The patch that this nanobody covers is built from helices and the short loops that follow them, and it offers a mix of aromatic rings, exposed backbone and charged side chains. It belongs to a helix-turn-helix domain-containing protein from Enterobacteriaceae. Nothing here has been measured: every structure and outcome is a prediction.

Target sequence: MQSPLRNVRKAHGFTLQHVAAGVQVNPATLSRIERLEQVPSIDLAERLANFFKGEISEMQILYRVEKRRWSIAMQ

Starting nanobody: QVQLQESGGGLVQSGGSLRLSCAASRNISSLKSVGWYRQAPGNQRELVASITNDGTTNYVDSVKGRFTISRDIAENTVYLQMNSLNPEDTAVYYCKGIELRGPSYDAYWGKGTQVTVSS

A model of the two together, with the target as the first chain:
Amino acid sequence: MQSPLRNVRKAHGFTLQHVAAGVQVNPATLSRIERLEQVPSIDLAERLANFFKGEISEMQILYRVEKRRWSIAMQ
Amino acid sequence: QVQLQESGGGLVQSGGSLRLSCAASRNISSLKSVGWYRQAPGNQRELVASITNDGTTNYVDSVKGRFTISRDIAENTVYLQMNSLNPEDTAVYYCKGIELRGPSYDAYWGKGTQVTVSS
């Protein structure tokens, strides 16, 4: 199961480097955020949501969805 | 600008099949990706499947093994073959094209085609 951010990125065909450049963040940082190993700042979450034109919300990006809670909300 | 036109929707019984088509107004190889999304009443529009310009496909778990996305570059058309349909697949299906624009991108949407699966 992949994070919603990674799913949206892959569906658009974008690399980590492309998205990272678009939101002005280190690609390694974006990788950790996608893998739920790092929580982005509120500002970065907003830039990511705006980059994807609202297809993924700030809430989905900021909210560290535990497996149980995420499955209930997203499934 | 890219114009996208969906077709192939309709009414089908549970267990049936439909093939959706998304015809593009220009070369689909120039698009970064083409995807199918669906929206059921009361829900937000959600990804179903996508195909990138290098041919890589992506599917959400709920349709894996039942739906197949493909393309015909010569016809400028992307297809969604939907098998083993069930009533939960009932939705308006939209085609979306992505075109890179500098550090960002443009998204183009079709008008949608209704798929209704009866029990």
């Amino acid at each position: 199961m992949q994070s919603p951010l990674r799913n949206v990125r892959k569906a658009h065909g974008f690399t980590l480097q492309h998205v990272a450049a678009g939101v002005q963040v280190n690609p390694a940082t974006l990788s950790r955020i996608e893998r739920l190993e790092q929580v982005p700042s509120i500002d970065l979450a907003e830039r990511l949501a705006n980059f994807f034109k609202g297809e993924i919300s700030e809430m989905q990006i900021l909210y560290r969805v535990e497996k149980r809670r995420w499955s209930i909300a997203m499934q | 600008q890219v114009q996208l036109q969906e077709s192939g929707g309709g009414l089908v019984q549970s267990g049936g099949s439909l093939r959706l088509s998304c015809a593009a107004s220009r070369n689909i190889s120039s698009l970064k990706s083409v995807g199918w999304y669906r929206q059921a009443p009361g829900n937000q529009r959600e990804l179903v499947a996508s195909i990138t310009n290098d041919g890589t496909t992506n599917y959400v778990d709920s349709v894996k093994g039942r739906f197949t996305i493909s393309r015909d570059i010569a016809e400028n058309t992307v297809y969604l073959q939907m098998n083993s349909l069930n009533p939960e697949d009932t939705a308006v299906y939209y085609c979306k094209g992505i075109e890179l624009r500098g550090p960002s991108y443009d998204a183009y949407w079709g008008k949608g085609t209704q798929v209704t699966v009866s029990s």

Numbering runs sequentially along each chain, with no antibody scheme. At the start, the binder's first two recognition loops, CDR1 and CDR2, meet target residues Lys10 to Phe14, while CDR3 covers target His12, Phe14, Phe51 and Lys53. Binder Tyr37 and Lys96 engage target Glu55. Each round alters the working design, meaning the best so far, and is judged against it.

Round 1. What does p.Tyr105Thr do? This CDR3 tyrosine rests against target His12, Phe14, Phe51 and Lys53, and hydrogen bonds to the Phe51 backbone.

Result: The change is predicted to destabilize the complex severely, leaving no reliable pose. Threonine is probably too short to span those residues.

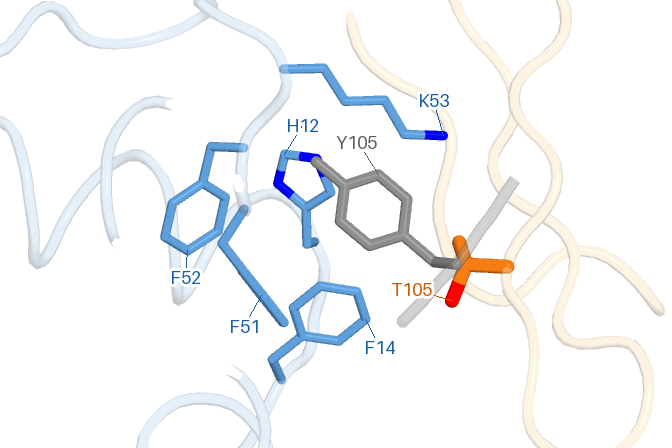
The p.Tyr105Thr change, old side chain in gray and new in orange, with target His12, Phe14, Phe51 and Lys53 in blue. These views use one predicted model apiece and draw its polar contacts as dashes; only those that persist from model to model count as bonds in the text.

Round 2. How does p.Ser50Lys fare? In CDR2, Ser50 touches target Ala11 and hydrogen bonds to its backbone.

Result: By the model, binding is far less likely. The nanobody cannot be placed with confidence, perhaps because a long lysine has no room so near the target's backbone.

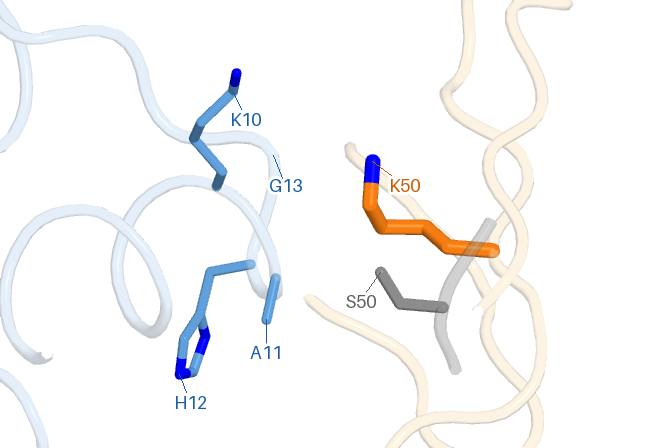
The p.Ser50Lys change beside target Lys10 to Gly13.

Round 3. What about p.Ile98Pro + p.Ser104Asn in CDR3? Ile98 lies against target His12 and Phe14, while Ser104 only grazes target His18, Phe51 and Lys53.

Result: The pair is predicted to destabilize the complex greatly, and no clear pose emerges. Proline may distort the loop, though neither change is tested alone.

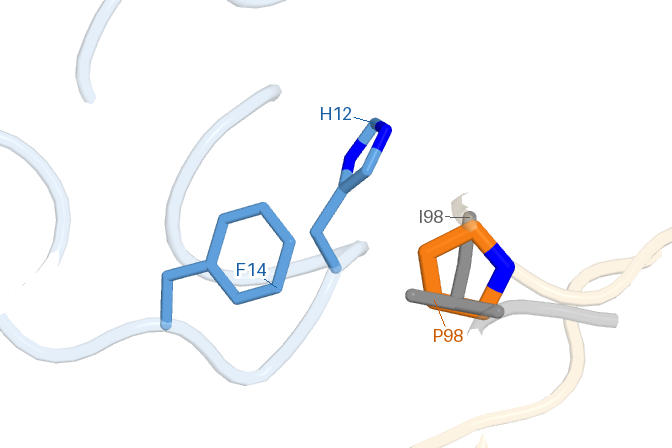
The p.Ile98Pro change, overlaid on the earlier pose, with target His12 and Phe14.

Round 4. What happens with p.Tyr105Val, which replaces the ring lying on target His12, Phe14, Phe51 and Lys53?

Result: This variant is much less likely to bind, by the model, and its placement is uncertain. Valine is hydrophobic but presumably lacks the reach.

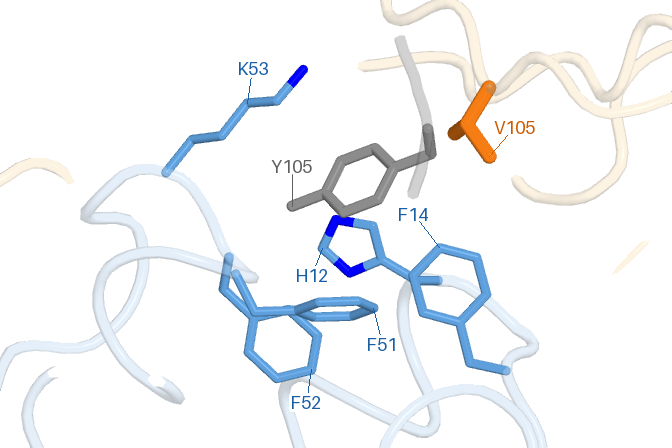
The p.Tyr105Val change among target His12, Phe14 and Phe51 to Lys53.

Round 5. Where does p.Ser33Phe + p.Ser50Gln lead? Both serines hydrogen bond to the backbone of target Ala11. Ser33, in CDR1, also touches target His12 and bonds to its backbone.

Result: Strong destabilization is predicted, with no dependable pose. Either larger side chain could crowd this close approach.

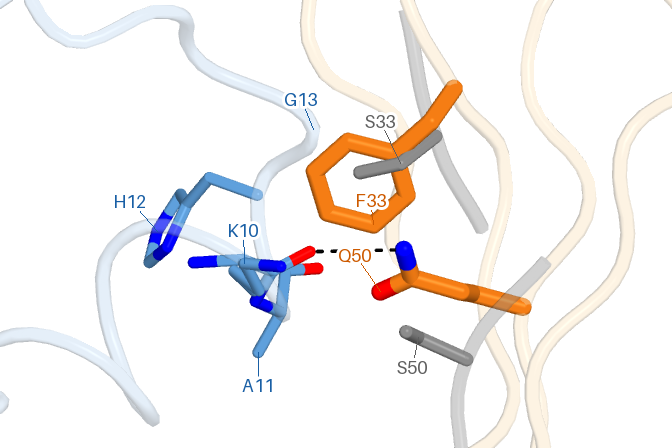
The p.Ser33Phe + p.Ser50Gln pair along target Lys10 to Gly13.

Round 6. What does p.Ser33Arg do to a site that bonds with the backbone of target Ala11 and His12?

Result: The model finds binding far less likely and settles on no arrangement. Arginine's length or charge may be hard to accommodate here.

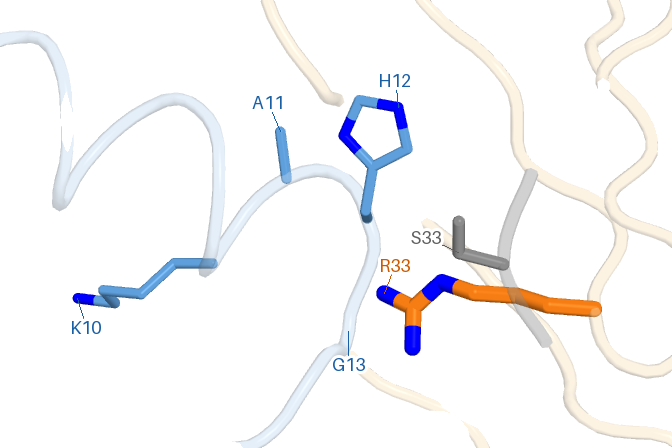
The p.Ser33Arg change near target Lys10 to Gly13.

Round 7. How does p.Tyr105Ile compare with the tyrosine touching target His12, Phe14, Phe51 and Lys53?

Result: It is predicted to destabilize the complex, though less drastically than threonine or valine. The pose is again unresolved, and a branched chain probably substitutes poorly for a flat ring.

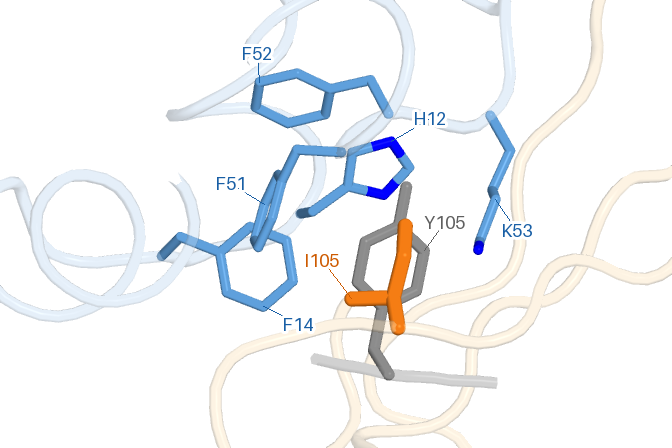
The p.Tyr105Ile change facing target His12, Phe14 and Phe51 to Lys53.

Round 8. What follows from p.Ser33Gly + p.Leu100Lys? Ser33 bonds to the target backbone at Ala11 and His12, and Leu100 in CDR3 leans on target Phe14.

Result: Binding becomes much less likely in the model, with no trustworthy pose. Losing the serine hydroxyl and putting a charge at a hydrophobic contact are both plausible causes.

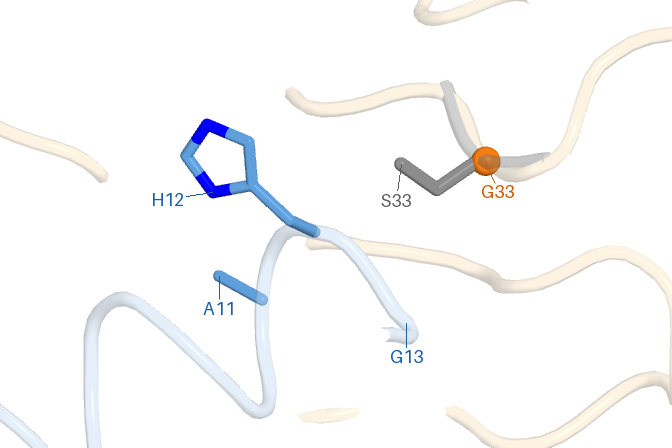
The p.Ser33Gly change, overlaid on the earlier pose, with target Ala11, His12 and Gly13.

Round 9. What is the effect of p.Pro103Phe + p.Tyr105Thr? Pro103 in CDR3 skims target His18, Gly22 and Phe51, while Tyr105 covers target His12, Phe14, Phe51 and Lys53.

Result: The complex is predicted to be heavily destabilized, its geometry unclear. Thr105 could account for that by itself, and the ring at 103 does not appear to compensate.

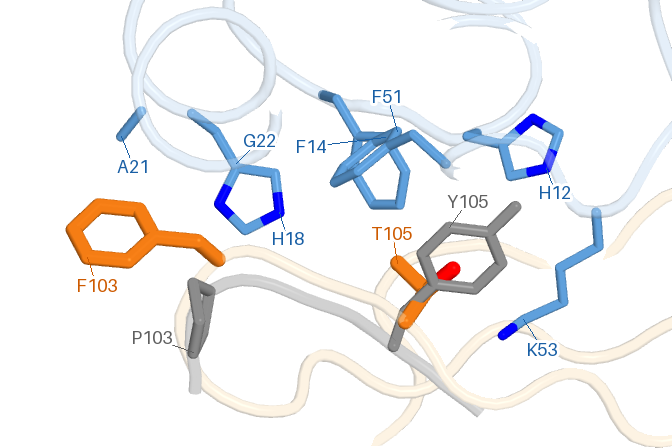
The p.Pro103Phe + p.Tyr105Thr pair, overlaid on the earlier pose, with target His12, Phe14, His18 and Phe51.

Round 10. How about p.Ile98Phe + p.Tyr105Phe? Both original residues contact target His12 and Phe14, and the tyrosine also bonds to the backbone of target Phe51.

Result: The design is less likely to bind, by the model, and the nanobody shifts. Phe98 touches only target His12. Phe105 meets target His12, Phe14, Phe52, Lys53 and Glu55 but loses Phe51. New contacts form elsewhere, yet binder Lys32 and Ser33 let go of target Gly13 and His12. Extra bulk at 98 or the missing hydroxyl at 105 could be responsible.

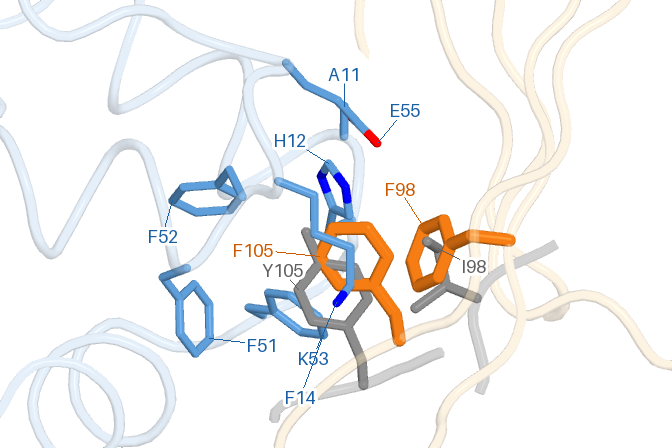
The p.Ile98Phe + p.Tyr105Phe pair with target His12, Phe14, Phe51 to Lys53 and Glu55.

Round 11. What does p.Tyr105Leu make of the tyrosine's seat on target His12, Phe14, Phe51 and Lys53?

Result: A large destabilization is predicted, without a convincing pose. Hydrophobicity alone seems insufficient, although why isoleucine suffers less is unexplained.

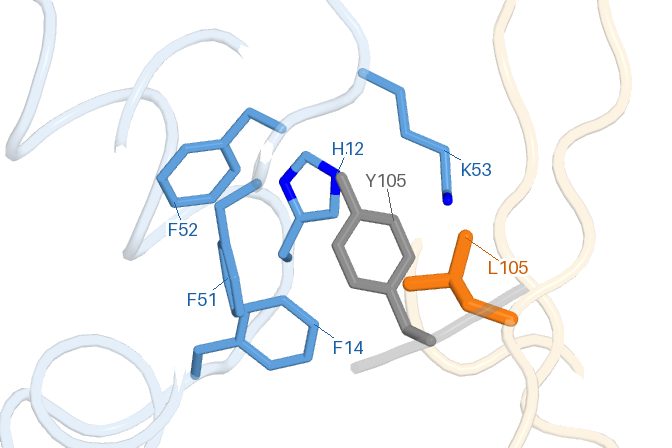
The p.Tyr105Leu change beside target His12, Phe14 and Phe51 to Lys53.

Round 12. What happens with p.Gly102Met + p.Ala107Asp in CDR3? Gly102 brushes target His18, and Ala107 has no consistent partner.

Result: The pair is predicted to stabilize the complex, and both changes enter the working design. Met102 rests on target His18, which also gains a hydrogen bond from the backbone of binder Pro103. Asp107 sits near target Glu55, a like charge. The His18 contacts may outweigh that repulsion, but the two changes cannot be credited separately.

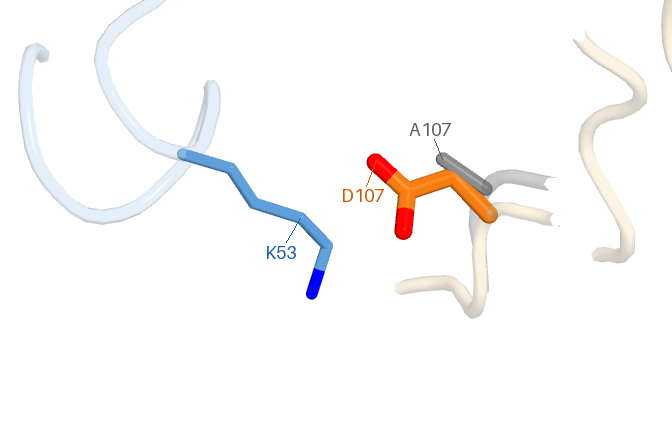
The p.Ala107Asp change with target Lys53.

Round 13. How does p.Lys32Phe play out? Lys32, in CDR1, touches target Gly13 and Phe14 and now bonds to the Gly13 backbone.

Result: By the model, this variant is far less likely to bind. Phe32 keeps both neighbors but loses the hydrogen bond. Binder Ser33 and Tyr105 stop packing against target His12, and binder Thr52 leaves target Gly13, suggesting that the ring disturbs the surrounding fit.

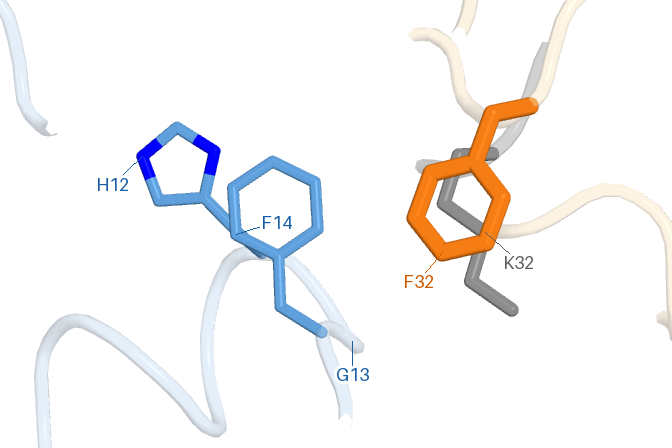
The p.Lys32Phe change by target His12, Gly13 and Phe14.

Round 14. What comes of p.Thr52Leu + p.Tyr105Leu? Thr52 in CDR2 touches target Gly13, while Tyr105 lies on the target's aromatic cluster and bonds to Phe51 and Lys53.

Result: The changes are predicted to destabilize the complex sharply, and no firm pose remains. Leu105 may be explanation enough, so little can be said of Leu52.

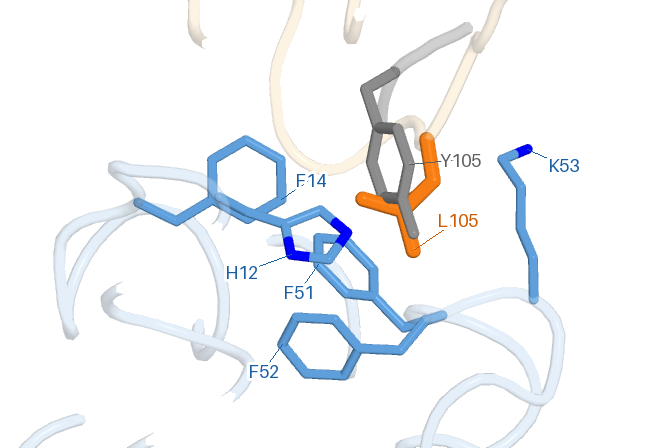
The p.Tyr105Leu change, overlaid on the earlier pose, with target His12, Phe14 and Phe51 to Lys53.

Round 15. What about p.Met102Asn + p.Tyr105Trp? Met102 contacts target His18, and Tyr105 contacts target His12, Phe14, Phe51 and Lys53.

Result: Binding is more likely, by the model, and both changes carry forward. Trp105 keeps the tyrosine's partners and hydrogen bonds and adds target Phe52. Asn102 makes no lasting contact, while binder Pro103 trades its bond to target His18 for packing on Ala21 and Gly22. Binder Lys32 and Thr52 lose some packing. The broader ring plausibly drives the gain, but it is not tested alone.

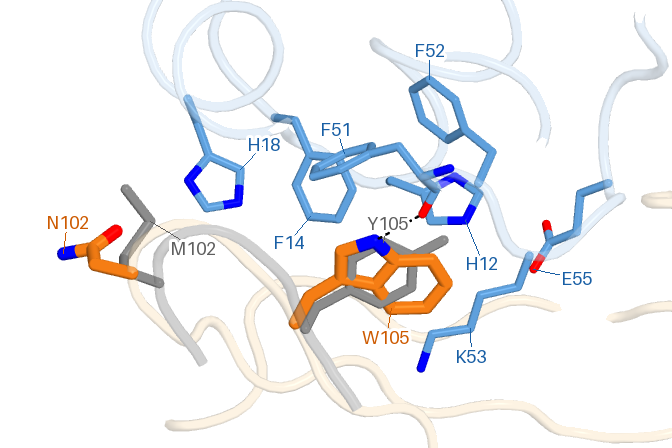
The p.Met102Asn + p.Tyr105Trp pair with target His12, Phe14, His18 and Phe51 to Lys53.

Round 16. What does p.Lys32Phe do in this working design, where Lys32 rests on target Gly13 alone?

Result: It is predicted to destabilize the complex greatly. The nanobody moves, setting Phe32 against target Gln17, Ala20, Ala21 and Pro27. Hydrogen bonds vanish from binder Ser33 and Lys96 to target His12, and from binder Ser104 to target His18. Again the ring seems to upset the wider fit.

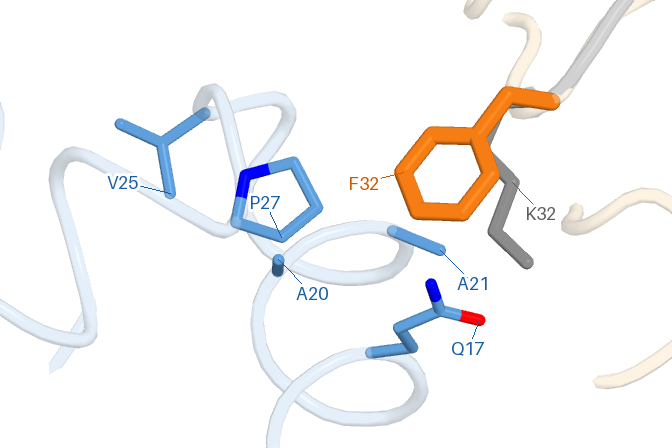
The p.Lys32Phe change, with the old binder overlaid on the new pose, near target Gln17, Ala20, Ala21 and Pro27.

Round 17. Where does p.Ser33Leu + p.Pro103Arg lead? Ser33 bonds to the backbone of target His12, and Pro103 sits on target Ala21 and Gly22.

Result: Binding is about as likely as before, by the model, so the working design stays. Leu33 touches target His12, and Arg103 contacts target Ala21 and bonds to its backbone. These gains may be offset as binder Tyr37 loses target Glu55 and binder Ser50 loses its bond to target Ala11.

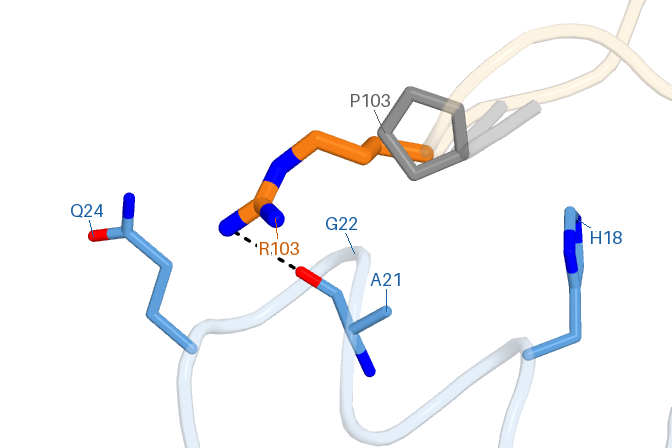
The p.Pro103Arg change near target His18, Ala21, Gly22 and Gln24.

Round 18. How does p.Ser33Asn fare, replacing the serine bonded to the backbone of target His12?

Result: The change is predicted to stabilize the complex and joins the working design. Asn33 bonds to the backbone of target Ala11 and lies against His12. Its compact amide seems able to supply packing and a hydrogen bond together.

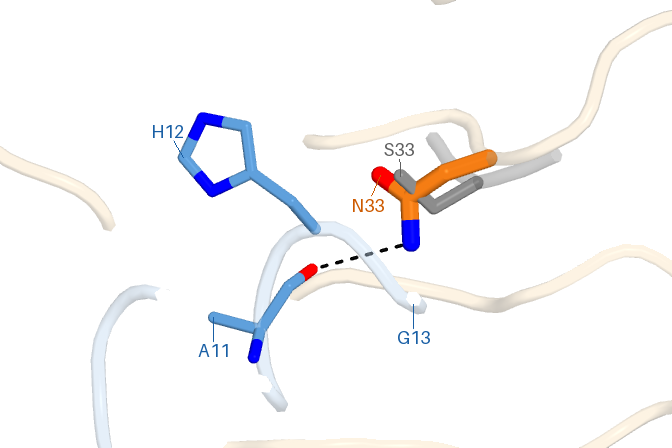
The p.Ser33Asn change beside target Ala11, His12 and Gly13.

Round 19. What is the effect of p.Arg101Tyr + p.Pro103Leu? Arg101 in CDR3 grazes target His18, and Pro103 covers target Ala21 and Gly22.

Result: The model makes binding less likely, so neither change is kept. Tyr101 also only skims target His18, and Leu103 retains Ala21 but loses Gly22, although the backbone of binder Asn102 gains a bond to His18. Proline's fit or rigidity may matter, but Tyr101 could share the blame.

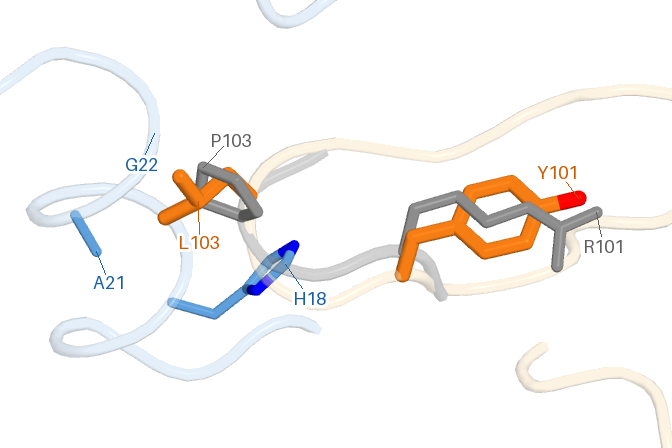
The p.Arg101Tyr + p.Pro103Leu pair with target His18, Ala21 and Gly22.

The best design overall comes from round 18. It differs from the start by p.Ser33Asn + p.Gly102Asn + p.Tyr105Trp + p.Ala107Asp and is far more likely to bind, by the model, with a confidently predicted interface.

Final nanobody: QVQLQESGGGLVQSGGSLRLSCAASRNISSLKNVGWYRQAPGNQRELVASITNDGTTNYVDSVKGRFTISRDIAENTVYLQMNSLNPEDTAVYYCKGIELRNPSWDDYWGKGTQVTVSS

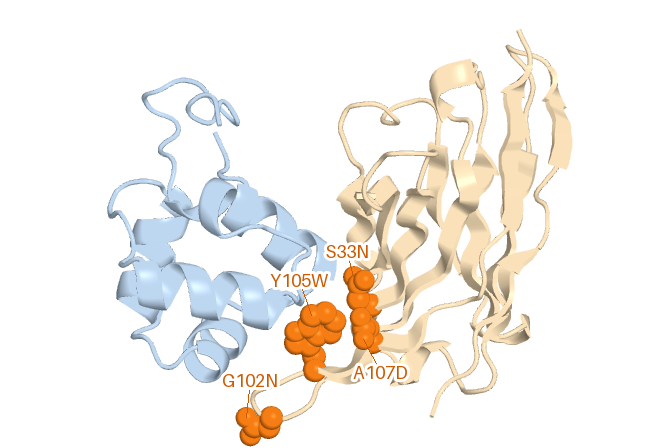
The final complex, target in pale blue and binder in pale orange, with side chains that differ from the start as orange spheres.

For this target, the predictions favor a broad aromatic side chain that can donate a hydrogen bond at binder position 105, lying across target His12, Phe14 and Phe51 to Lys53. The best design has tryptophan there, flanked by hydrophobic Ile98 and Leu100 on target Phe14, with Pro103 over target Ala21 and Gly22.

Along the backbone of target Lys10 and Ala11, they favor compact polar groups: binder Asn33, Ser50 and Asn58. Of these, Asn33 is the one gain traced to a single change. Binder Tyr37 and Lys96 hold target Glu55, though they, like Asn58, are never varied. In the final model, binder Asp107 forms a salt bridge with target Lys53 but remains close to Glu55, so its net value is uncertain.

The predictions argue against threonine or aliphatic residues at binder position 105, phenylalanine at 32, arginine at 33 and lysine at 50. New contacts appear to help most when the aromatic packing and the close fit to the target's backbone survive alongside them.